Nanobody mutations against a putative Crp/Fnr family transcriptional regulator

A helical lysine near the target's N-terminus stood out in this site, its positive charge met by aspartates of the starting nanobody. The target was a putative bacterial transcriptional regulator of the Crp/Fnr family, possibly a single domain of it. All structures and binding outcomes below came from computation, and none was measured.

Target sequence: MTGVLDLKTTFPFISILGIDLRKEFEEACTLQSIKQGTQLTDSGASCRFMTFVLAGRIKIFKLSHEGREITLFRVTSGECCIMSAACILSGKPFPAIAVAEEPITAITLPGGFFADFFSRSLVLQQYVMGMFADRFEAMSMLLEEVAFNRMDNRLAKFLLQKHHQGKLTTTHEAIALEMGTAREVVSRLLNDFQKKGYVQLSRGELFIKSFEALSQLSEN

Starting nanobody (VHH): QVQLVESGGGSVQAGGSLRLSCAASGSSRPFDVMGWYRQAPGKQRELVAAIDSDGDPDYADFVKGRFTISRDNAKNTVYLQMNSLKPEDTAVYYCKAILIPRGGGGRGEDYWGQGTQVTVSS

Residues were numbered sequentially along each chain, without an antibody numbering scheme. The lysine was target K8, which formed salt bridges with D56 and D58 in the binder's CDR2, while binder D52 paired with target R22. In CDR3, I98 rested against target T9 and P12, I100 against P12 and I16, and R107 lay along M131 and paired with D134. In the framework, L47 leaned on target D6 and Y37 hydrogen-bonded to T9. Each step was made on the best design so far, called the baseline, and compared with it.

The first step, Y59->F in CDR2, appeared inconsequential for predicted binding. The tyrosine had made no lasting contact with the target, and the phenylalanine only grazed target L5. Nearby, binder D58 settled against target K8 and binder A60 against L5, without a net benefit. The hydroxyl probably had little to do at the edge of the interface. The baseline kept Y59.

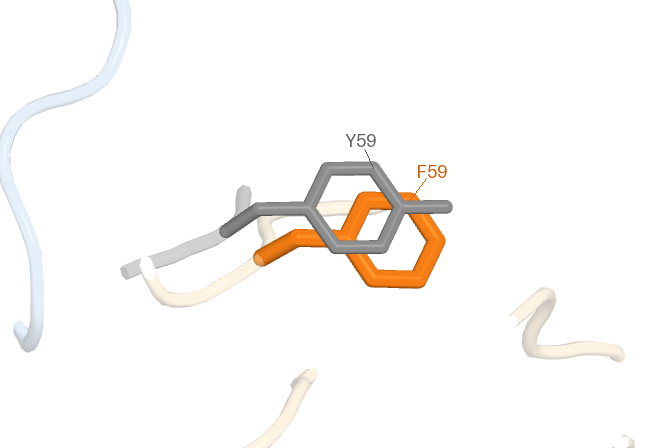
Y59->F, with the old side chain in gray and the new one in orange; target residues are blue in the close-ups, but none is near enough to be drawn here. Each close-up shows one of several predicted models, with close polar atoms joined by dashes; the text counts only contacts that most of the models share.

It seemed that I98->S/R107->S, when placed in the baseline, was highly unfavorable to predicted binding. In CDR3, I98 had covered target T9 and P12, and R107 had combined contact with M131 and a salt bridge to D134. With the serines, the binder could not be placed reliably on the target. A short polar side chain offers neither isoleucine's nonpolar surface nor arginine's reach and charge, so either loss could have mattered. Both mutations were dropped.

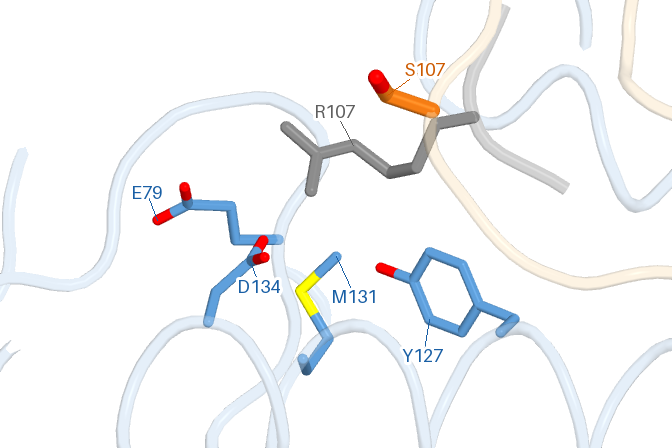
R107->S laid onto the earlier design's pose, with target E79, Y127, M131 and D134.

Checked in silico, D52->Q looked like a large downgrade. The CDR2 aspartate had formed a salt bridge with target R22, and the glutamine variant had no dependable binding geometry. The lost charge was not necessarily the cause. Glutamine is also longer, and it may have fitted poorly in the space near target K8, S15 and R22. D52 stayed.

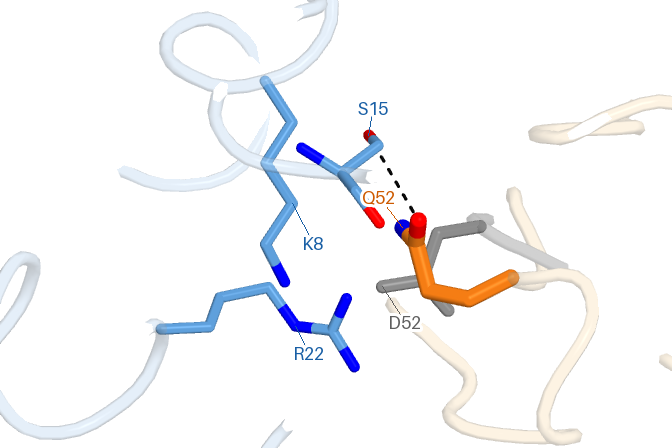
D52->Q, with target K8, S15 and R22.

The A50->V/D52->T pair in CDR2 greatly boosted predicted affinity for the target. A50 had brushed target T9, and V50 brushed L5 as well. T52 gave up the salt bridge to target R22 and instead nestled against K8, S15 and R22. Binder D56 gained contact with target I19 and a salt bridge to K23, although binder D58 came close to the like-charged E26 and binder R107 lost its contact with M131.

Compact, branched side chains may have seated CDR2 better, but the gain could not be assigned to either mutation alone. Position 52 evidently did not need a charge in this setting. The pair became the new baseline.

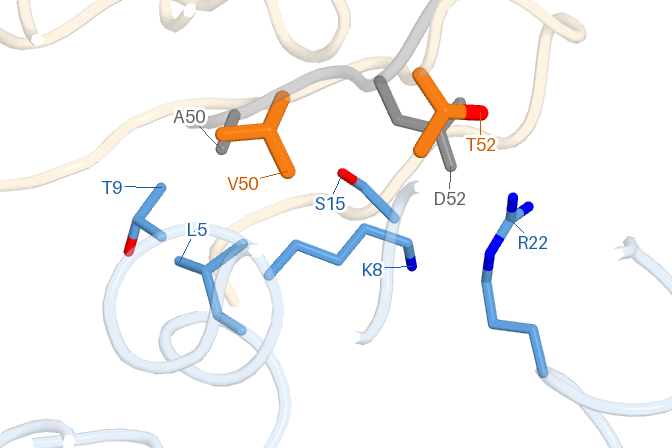
A50->V/D52->T, with target L5, K8, T9, S15 and R22.

The G108->S variant was predicted to bind the target worse. This CDR3 glycine had only skimmed target P12, whereas serine made fuller contact with it, so the contacts did not explain the decline. Glycine can adopt backbone angles that other residues find costly, and the loop may have relied on that freedom here. G108 was retained.

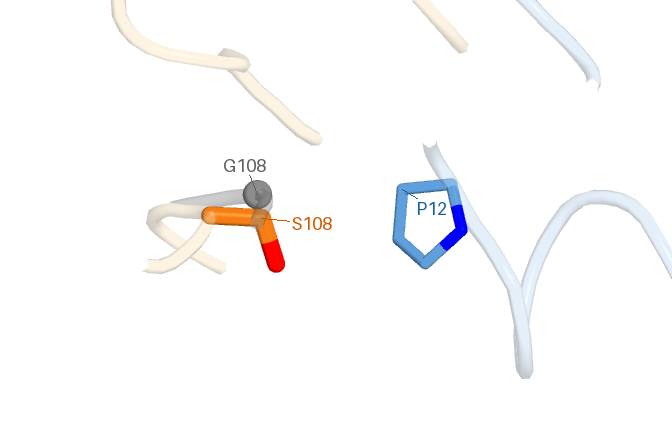
G108->S, with target P12.

In terms of predicted binding, V50->E made the binder far inferior to the baseline. The CDR2 valine had sat in light contact with target L5 and T9, and with glutamate no credible complex emerged. Alanine and valine, both small and nonpolar, had been accommodated here. A longer, charged side chain was probably hard to bury beside L5, even with target K8 nearby. V50 stayed.

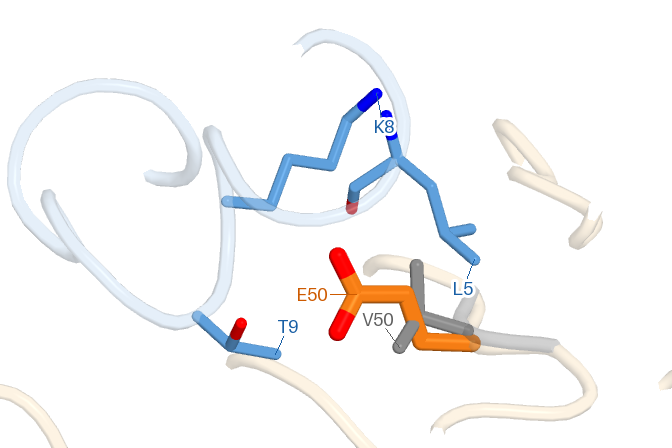
V50->E laid onto the earlier design's pose, with target L5, K8 and T9.

G106->V in CDR3 appeared to make little difference to computed binding. The glycine had lain lightly against target P12 and F13, while the valine sat elsewhere, against G130 and M131. Its neighbor, binder R107, exchanged the salt bridge with target D134 for one with E79, a loop residue. The binder seemed to have traded one set of contacts for another of similar worth, and the baseline did not change.

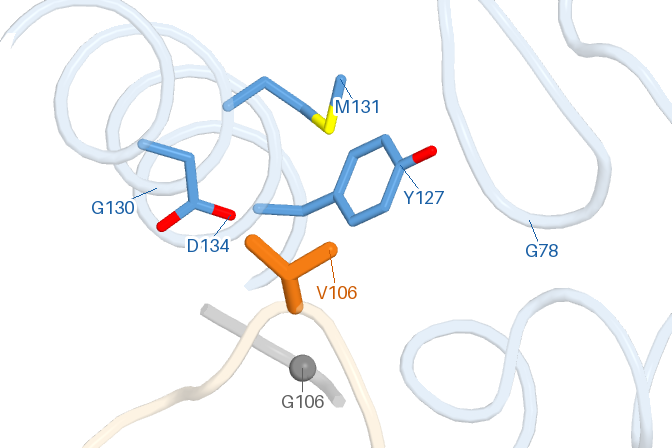
G106->V, with the old binder laid onto the new pose and target G78, Y127, G130, M131 and D134 drawn.

Placed in the baseline, T52->D/G106->L seemed roughly neutral for predicted binding. In CDR2, threonine's contacts with target K8, S15 and R22 gave way to an aspartate that lay against K8 and formed salt bridges with K8 and R22. In CDR3, leucine replaced glycine's faint contact with P12 and F13 by fitting against target F13, I16, V123 and Q126, a largely hydrophobic patch.

Backbone hydrogen bonds appeared between binder D56 and target K8, and between binder R102 and target Q126. Binder D56 also moved away from target E26, but binder D54 lost its salt bridge to R22. The two mutations might have offset each other, or each might have done little. Neither was carried forward from this step.

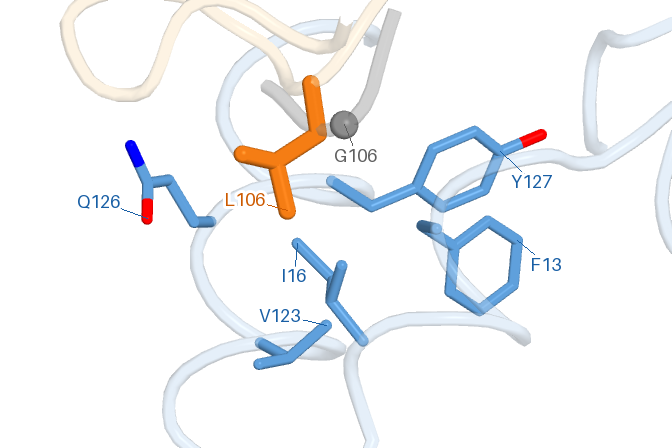
G106->L, with target F13, I16, V123, Q126 and Y127.

D54->W, checked in silico, looked like a severe downgrade. In the baseline, this CDR2 aspartate paired with target R22, and the tryptophan variant found no trustworthy placement. The mutation removed a complementary charge and introduced a large rigid ring, and either could have unsettled the loop. Hydrophobic target residues nearby, such as I16 and I19, apparently offered no compensation. D54 was kept.

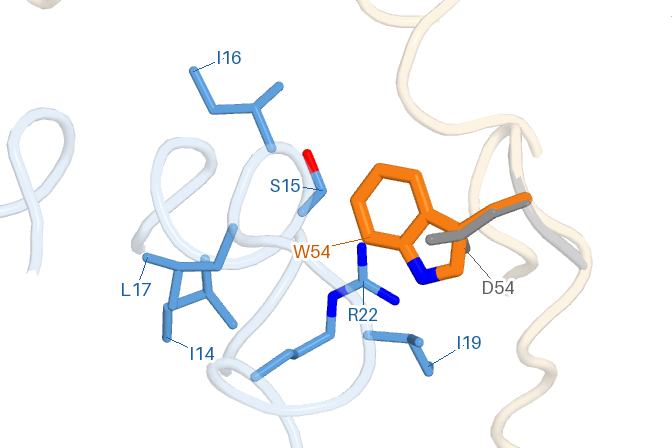
D54->W laid onto the earlier design's pose, with target I14, S15, I16, L17, I19 and R22.

The I98->V mutation in CDR3 compromised predicted affinity for the target. Isoleucine had spanned target T9 and P12, whereas valine, one carbon smaller, held only P12. The position seemed to need reach as well as nonpolar character. That agreed with the earlier double serine result, though it did not show how much of that loss belonged to position 98. I98 remained.

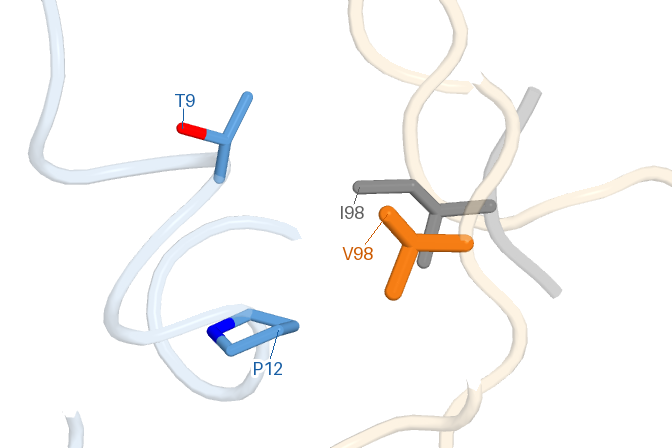
I98->V, with target T9 and P12.

The G105->A variant was predicted to bind the target better. The CDR3 glycine had grazed target Q126 and Y127, and alanine extended this light contact to G130. Binder R107 also regained its contact with target M131. A glycine in a helix leaves a shallow depression that can suit a methyl group, and alanine may also have steadied a very flexible loop. A105 joined the baseline.

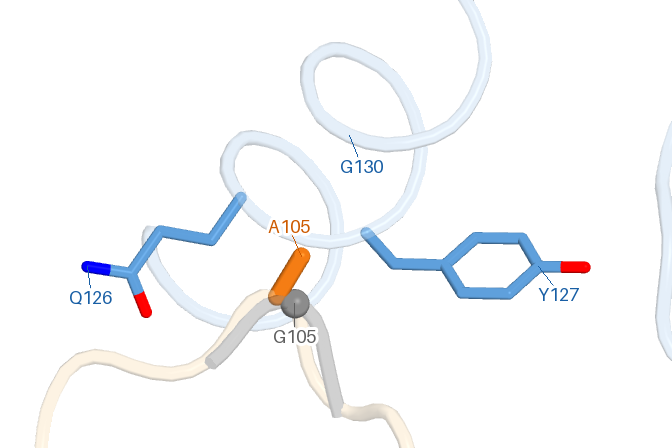
G105->A, with target Q126, Y127 and G130.

For modelled binding, D58->F left the binder far inferior to the baseline. This CDR2 aspartate formed a salt bridge with target K8 while sitting close to the like-charged E26. Phenylalanine would have removed that repulsion, but the variant could not be docked with any certainty. The pairing with K8 was probably worth more than the repulsion cost, and the ring's bulk may have added to the problem. D58 stayed.

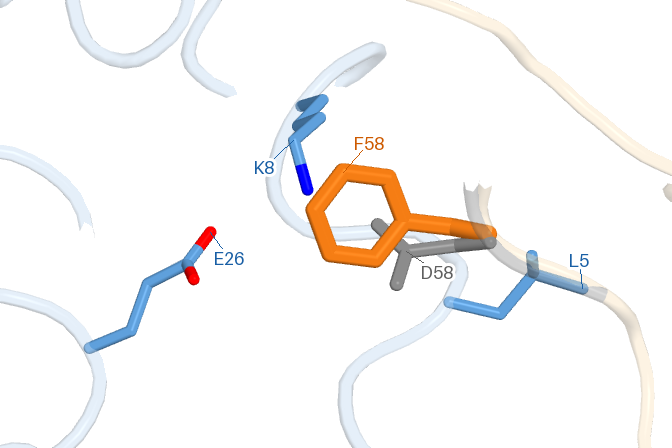
D58->F laid onto the earlier design's pose, with target L5, K8 and E26.

D58->W/A105->Y appeared strongly detrimental to predicted binding. The mutations took away the CDR2 salt bridge from D58 to target K8 and put a large ring in CDR3 where alanine had just reached target Q126, Y127 and G130. No reliable arrangement of the complex was found. Given the phenylalanine result, the aromatic residue at 58 might have been enough to cause this, so tyrosine at 105 could not be judged separately. Both were discarded.

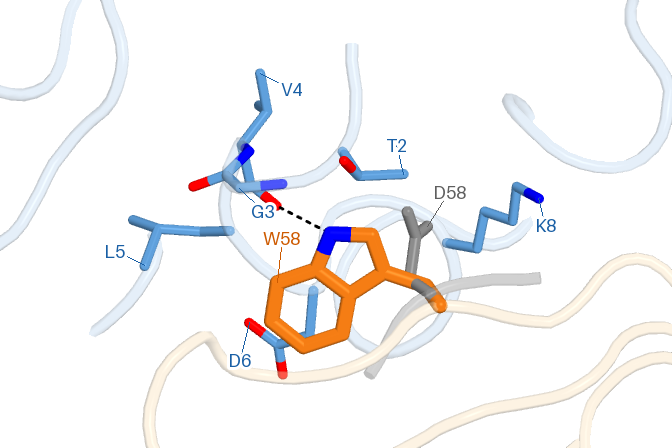
D58->W, with target T2, G3, V4, L5, D6 and K8.

It seemed that G106->L, placed alone in the baseline that now carried A105, was favorable to predicted binding. The glycine had made a backbone-to-backbone hydrogen bond with target F13. Leucine instead filled the patch formed by target F13, I16, V123, Q126 and Y127. Elsewhere in CDR3, R102 came to rest on target I16, G104 made a backbone hydrogen bond to Q126, and A105 closed onto G130.

Leucine probably had the length and shape to occupy a hydrophobic patch that the shorter valine had not used. Its earlier neutral showing alongside T52->D could have meant that the aspartate cancelled the gain, or that leucine needed A105 beside it. L106 was carried forward.

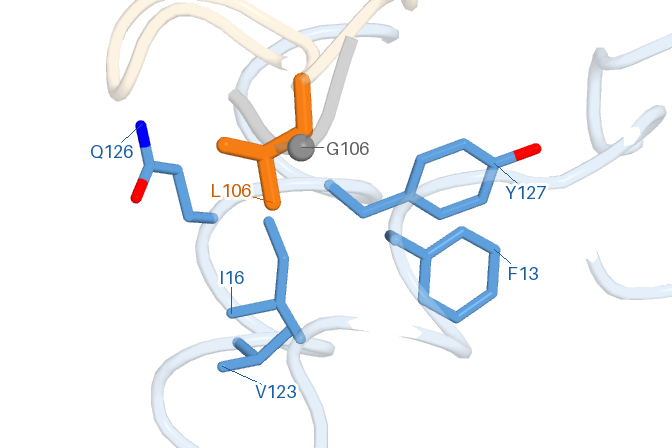
G106->L, with target F13, I16, V123, Q126 and Y127.

An in silico check of D32->H in CDR1 looked like a wash. Aspartate had brushed target S15, and histidine brushed both S15 and I16, while binder R102 lost its contact with I16. Neither side chain at 32 engaged the target closely, which probably explained the tolerance. The baseline kept D32.

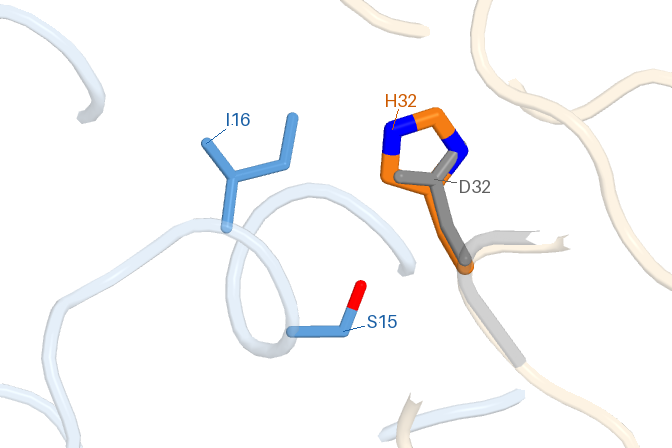
D32->H, with target S15 and I16.

The best design overall carried A50->V/D52->T/G105->A/G106->L. It was predicted to bind far better than the starting nanobody, and its interface was modelled with confidence.

Final sequence: QVQLVESGGGSVQAGGSLRLSCAASGSSRPFDVMGWYRQAPGKQRELVAVITSDGDPDYADFVKGRFTISRDNAKNTVYLQMNSLKPEDTAVYYCKAILIPRGGALRGEDYWGQGTQVTVSS

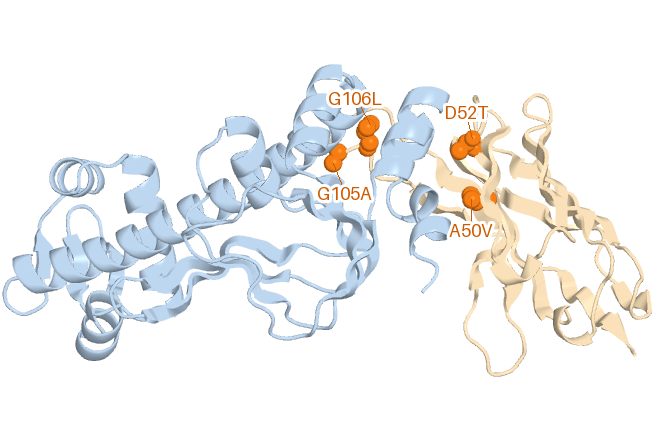
The whole final complex, with the target in pale blue, the binder in pale orange and the side chains that differ from the start as orange spheres.

The predictions favored a binder that met the target's basic residues with an acidic CDR2: D54 against R22, D56 against K8, R22 and K23, and D58 against K8, even with target E26 close by. Next to these they favored compact side chains, with V50 and T52 succeeding as a pair. Framework L47 added contact with target L5 and D6.

In CDR3, the predictions favored aliphatic side chains sized to the helical surface: I98 across target T9 and P12, a small A105 against G130, and L106 in the patch around F13, I16, V123 and Y127. Binder I100 on target P12 and I16, and binder R107 paired with target E79 and D134, also carried the modelled interface, though neither was varied alone. Positions 32 and 59 tolerated the substitutions tried. The changes to avoid, by these predictions, were aromatic rings in place of D54 or D58, glutamate at 50, glutamine at 52, a shorter side chain at 98 and serine in place of G108.